The target was the phage gp6-like head-tail connector protein from Nocardiopsis.

Target sequence: MPALTLAAAKKQLNITSTTHDTELQDYVDGVNEVVEFYVGPVDDRTVVERWTGARRAIAVRHRPVVSLTSVTYLVDGSEVAAVADVDVDIELGVLRLKTAEWWPEGRYLVEYVAGRGGSAPAAADIAGRIIIQHLWETQRGGDSRRPDLAGGLETVTTGGFTFSVPRRAIQLLEAHSTGPAFA

Starting nanobody, numbered sequentially along the chain: QVKLEESGGGSVQAGGSLRLSCAASGHIFRIVTMGWFRQVPGKEREGVARIYIEEGVAWYADSVRDRFTISQDNAKNTVYLQMNSLKLEDTAIYYCTLLGPERPGSDIVRRVWGQGTQVTVSS

All structures and changes in binding described here came from prediction, not from measurement.

## Trial 1: R50K

Binder R50, in CDR2, only grazed target G77. Shortening it to lysine was predicted to leave the stability of the complex about unchanged. K50 formed a salt bridge with target E111, and binder E102 came to rest against target R45. The new charge pair may have been worth little because exposed ions give up favorable contact with water when they pair. The starting design remained the running best.

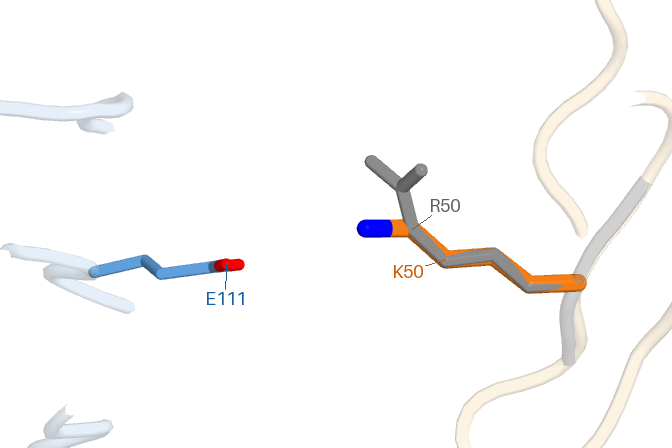
R50K near target E111, with the old binder laid onto the new pose, the old side chain in gray, the new one in orange and target residues in blue. Here and below, any dashes link polar atoms that lie close in one sampled model; a bond that most other predictions lack is treated as absent in the text.

## Trial 2: Y52F

Binder Y52, also in CDR2, lay against target G77 and L109. The substitution, which removed only the hydroxyl, was predicted to stabilize the complex. F52 kept the contact with L109 and added one with target L74. A purely nonpolar ring probably suited these two leucines better, having no polar group to strip of water. Y52F was carried forward.

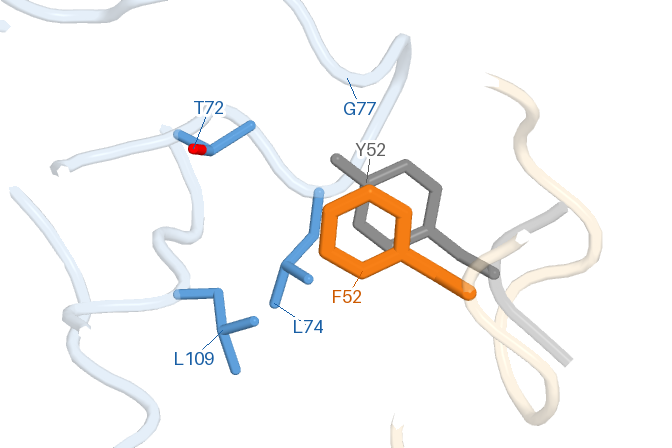
Y52F with target T72, L74, G77 and L109.

## Trial 3: D107L

Binder D107, in CDR3, made a backbone hydrogen bond with target V48 and a salt bridge with target R61. It also pressed against target E49, a residue of like charge. Leucine here was expected to reduce affinity relative to the running best. L107 retained the backbone bond and touched both E49 and R61, but could not pair with the arginine's charge. That loss apparently outweighed any relief from repulsion, and D107 was kept.

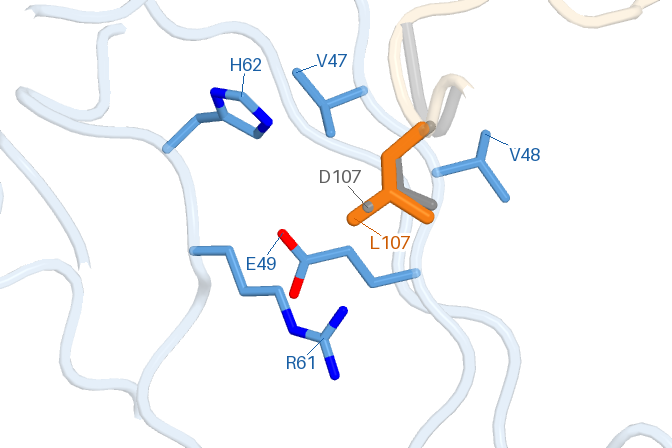
D107L with target V47, V48, E49, R61 and H62.

## Trial 4: V57Y

In CDR2, binder V57 rested on V75 and D76 in a target loop. Tyrosine in its place was predicted to destabilize the complex. Y57 contacted L74 and V75 instead, while binder V109 gained a contact with target V47. The contacts did not explain the decline well, although a large ring may have been awkward to fit against this loop. The substitution was dropped.

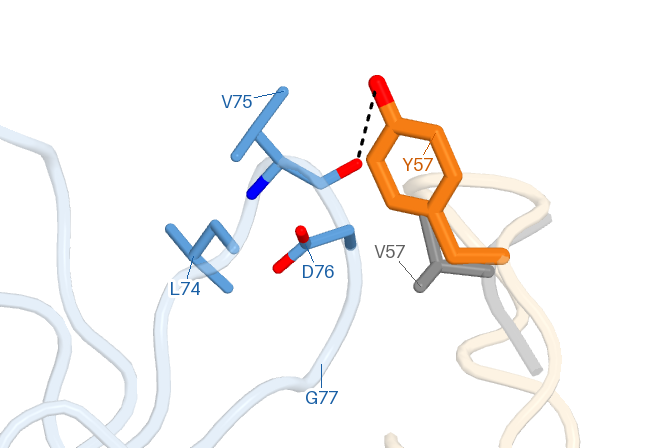
V57Y with target L74, V75, D76 and G77.

## Trial 5: V109P

Binder V109, in CDR3, formed a backbone hydrogen bond with target T46 and nestled against T46 and V48 on the same strand. With proline, the complex was predicted to be greatly destabilized. No reliable bound arrangement emerged, so new contacts could not be assigned. Proline lacks an amide hydrogen and restricts the backbone, and either property could have disrupted pairing with the target strand. V109 stayed.

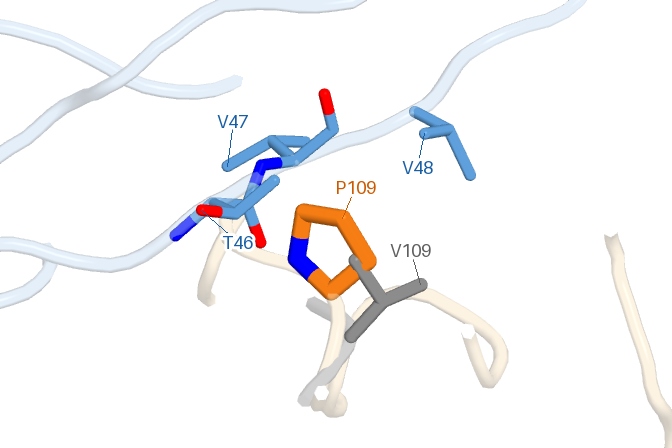
V109P laid onto the earlier design's pose, with target T46, V47 and V48.

## Trial 6: D107T

This trial put a small, neutral, polar residue in place of binder D107, which bonded to the V48 backbone, touched E49 and paired with R61 on the target. The substitution was expected to reduce affinity. T107 preserved the V48 bond and the E49 contact and added a hydrogen bond to target H62. As with leucine, the R61 salt bridge was gone, and a neutral hydrogen bond seemed an inadequate replacement. The running best was unchanged.

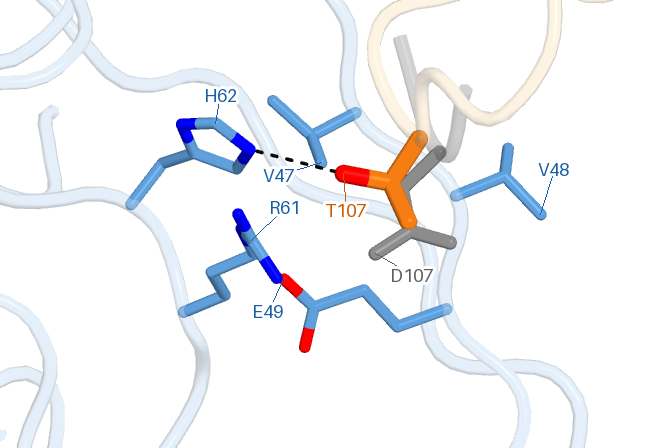
D107T with target V47, V48, E49, R61 and H62.

## Trial 7: V57T

Binder V57, lying against target V75 and D76, was exchanged for threonine, which has nearly the same shape. This was expected to enhance affinity. T57 still touched V75 and now formed a hydrogen bond to the backbone of target L74. Taken with the tyrosine result, this suggested that the loop favored a compact residue with a hydroxyl close to the main chain.

Nearby charges also rearranged, which may have contributed. Binder E55 gained a salt bridge with target R107, while target R50 lost both its salt bridge with binder E54 and its unfavorable proximity to binder R30. The design carrying Y52F+V57T became the running best.

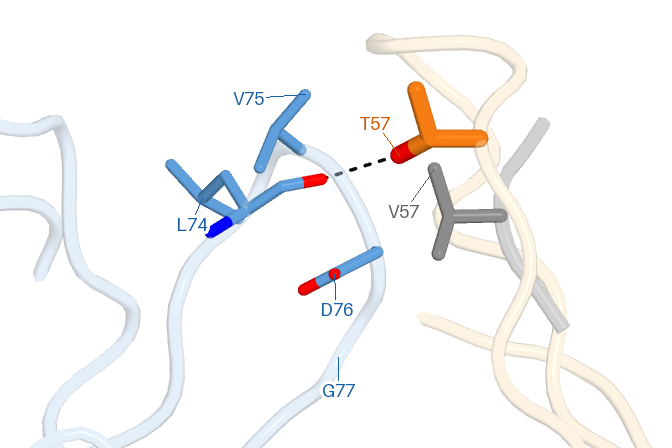
V57T with target L74, V75, D76 and G77.

## Trial 8: D107I

Isoleucine was tried next at binder D107, the partner of target V48, E49 and R61. A large destabilization of the complex was predicted, and the variant could not be placed on the target with confidence. Like leucine and threonine, isoleucine removed the charge that paired with R61. Why it fared worse than either was unclear, though a side chain both bulky and branched near the backbone may have fitted poorly. Aspartate was retained.

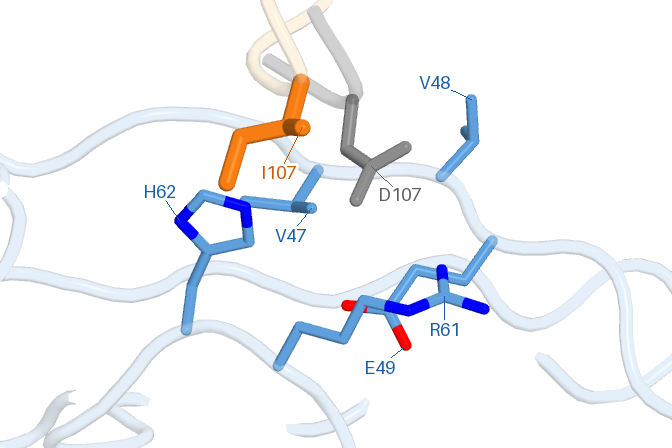
D107I laid onto the earlier design's pose, with target V47, V48, E49, R61 and H62.

## Trial 9: R111G

Binder R111, in CDR3, had no persistent contact with the target. Replacing it with glycine was expected to reduce affinity sharply. G111 made no lasting contact either, but the interface shifted elsewhere. Binder V32 lost target V48 and L109, binder F52 lost target L74, and binder R30 again approached target R50. New contacts from binder R50 to target E111 and from binder T57 to target D76 did not compensate. Glycine may have loosened CDR3 and so disturbed the nonpolar packing indirectly. The substitution was discarded.

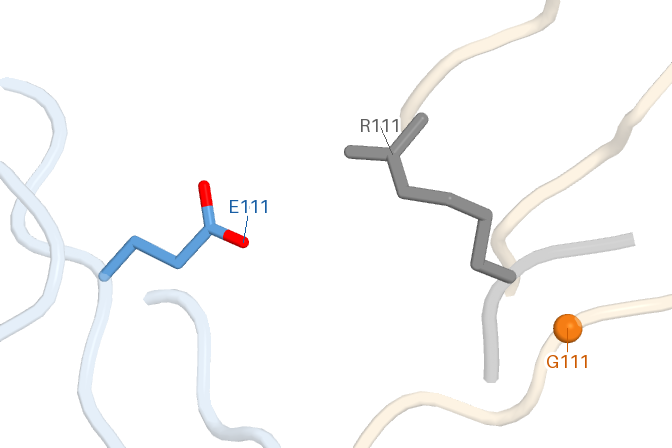
R111G with target E111.

## Trial 10: W59L

Binder W59, in CDR2, lay over target G77. The smaller leucine was predicted to destabilize the complex greatly. L59 still reached G77, but binder F52 lost target L74 and G77, and binder V32 lost target L109. Salt bridges formed from binder R50 to target E111 and from binder E54 to target R50, which binder R30 also approached again. The broad tryptophan ring probably helped seat its neighbors against the target, a role the extra salt bridges did not replace. W59 was kept.

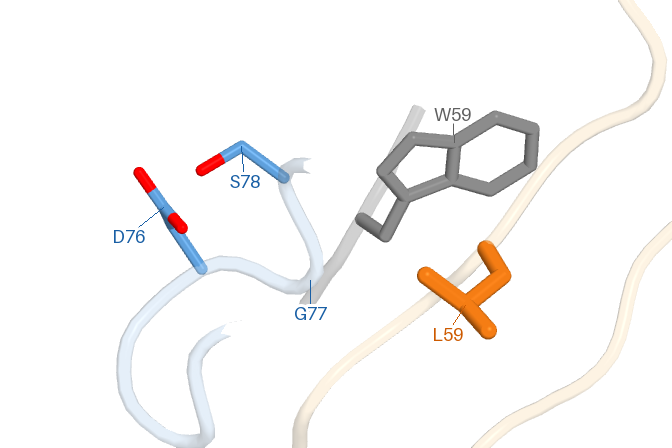
W59L with target D76, G77 and S78.

## Trial 11: E55Q

Binder E55, in CDR2, formed salt bridges with target R50 and R107 and touched target L74. Glutamine, similar in size but uncharged, was expected to reduce affinity severely. The prediction gave no trustworthy pose from which to read contacts. Because the shape hardly changed, the likeliest cause was the loss of negative charge beside the target's arginines. The running best kept E55.

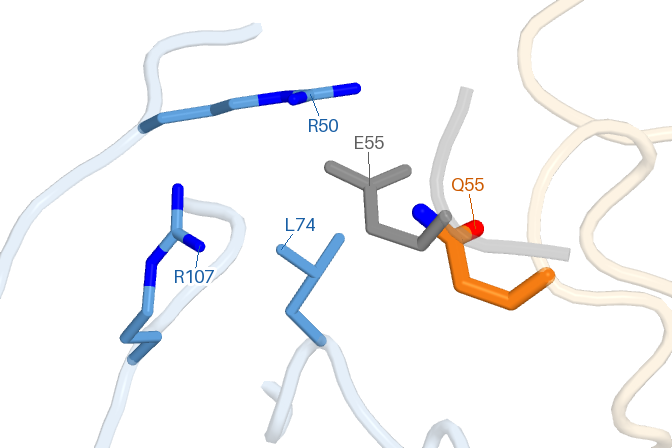
E55Q with target R50, L74 and R107.

## Trial 12: R111H

Binder R111, which did not consistently touch the target, was changed to histidine. The predicted stability of the complex stayed about the same. H111 only brushed target E111. Set beside the glycine result, this suggested that the position needed a side chain, perhaps to steady the loop, but not specifically arginine. The substitution was not adopted.

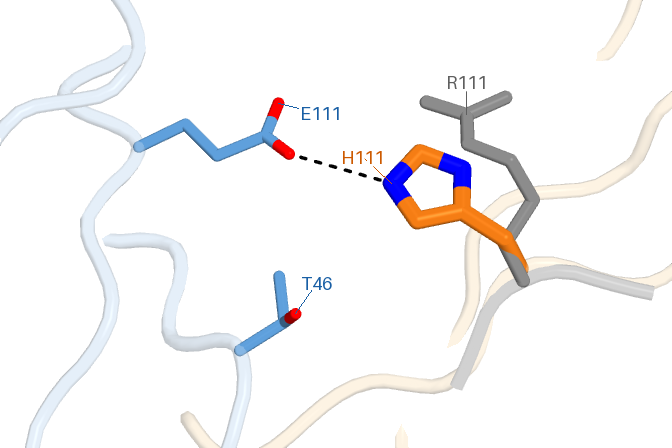
R111H with target T46 and E111.

## Trial 13: R103N

Binder R103, in CDR3, formed a salt bridge with E33 on a target helix, but also sat near the positive target R45. Asparagine was expected to leave affinity essentially as it was. N103 had no stable target contact, and the bridge from binder E55 to target R107 also disappeared. Attraction and repulsion at position 103 may have roughly cancelled, or both may have been weak. The running best stood.

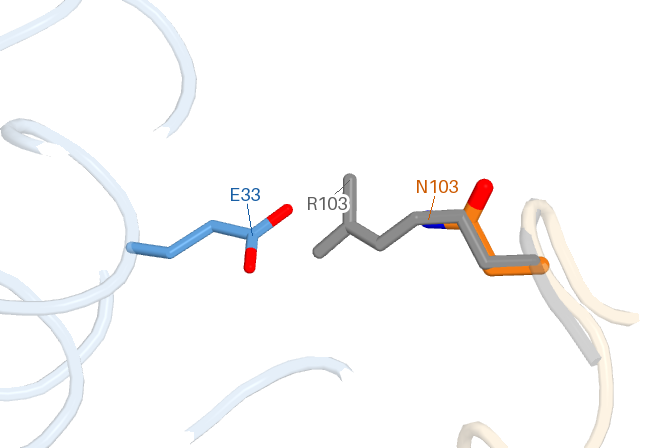
R103N with target E33.

## Trial 14: R103V

The same binder arginine, paired with target E33 and close to target R45, was replaced by nonpolar valine. No appreciable change in affinity was expected. V103 did not engage the target, and binder E102 lost its salt bridge with target R45. These charge pairs seemed to contribute little overall. Valine was not carried forward.

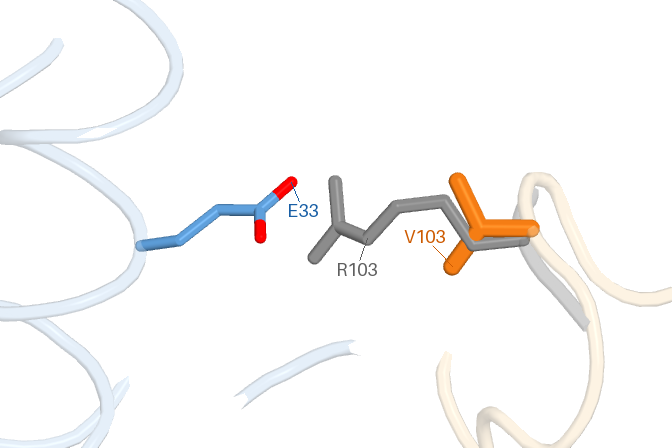
R103V with target E33.

## Trial 15: R103K

Lysine preserved the positive charge that binder R103 presented to target E33 and R45. The complex was predicted to be about as stable as the running best. K103 kept the E33 salt bridge without the close approach to R45, while binder E102 lost its bridge to R45. Similar outcomes with and without a charge pointed to a tolerant position, and R103 was left in place.

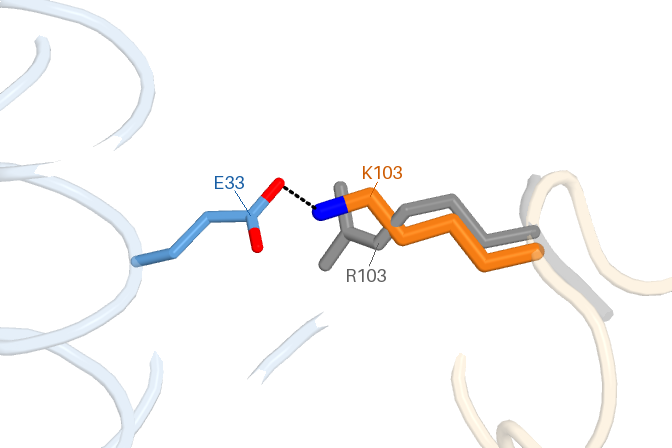
R103K with target E33.

## The final design

The best design overall was that of trial 7, carrying Y52F+V57T. It was predicted to form a far more stable complex than the starting nanobody, with moderate confidence in the modelled interface.

Final sequence: QVKLEESGGGSVQAGGSLRLSCAASGHIFRIVTMGWFRQVPGKEREGVARIFIEEGTAWYADSVRDRFTISQDNAKNTVYLQMNSLKLEDTAIYYCTLLGPERPGSDIVRRVWGQGTQVTVSS

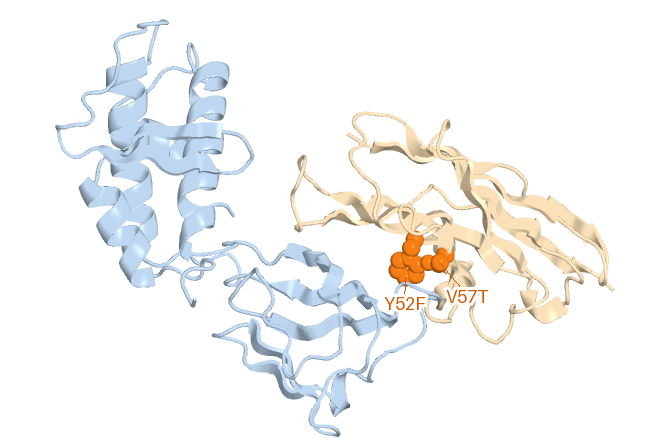
The whole final complex, with the target in pale blue, the binder in pale orange and the side chains that differ from the start as orange spheres.

## What the target wanted

The predictions favored a binder that engaged two neighboring regions. Along the target strand at T46 and V48, they favored backbone pairing through binder V109 and D107, with the aspartate also meeting target R61. Binder I108 packed against target R45 and H62 but was never varied. Around target L74 to G77 and L109, they favored a nonpolar ring at binder 52, a small hydrogen-bonding residue at 57 and tryptophan at 59, alongside the untested V32. An acid at binder 55 suited target R50 and R107.

The predictions disfavored neutralizing binder 55 or 107, proline at 109, glycine at 111, a bulky ring at 57 and shrinking 59 to leucine. Binder 103 tolerated varied side chains, 50 accepted lysine and 111 accepted histidine. Extra salt bridges alone were a poor guide to predicted affinity, especially when nonpolar packing was lost.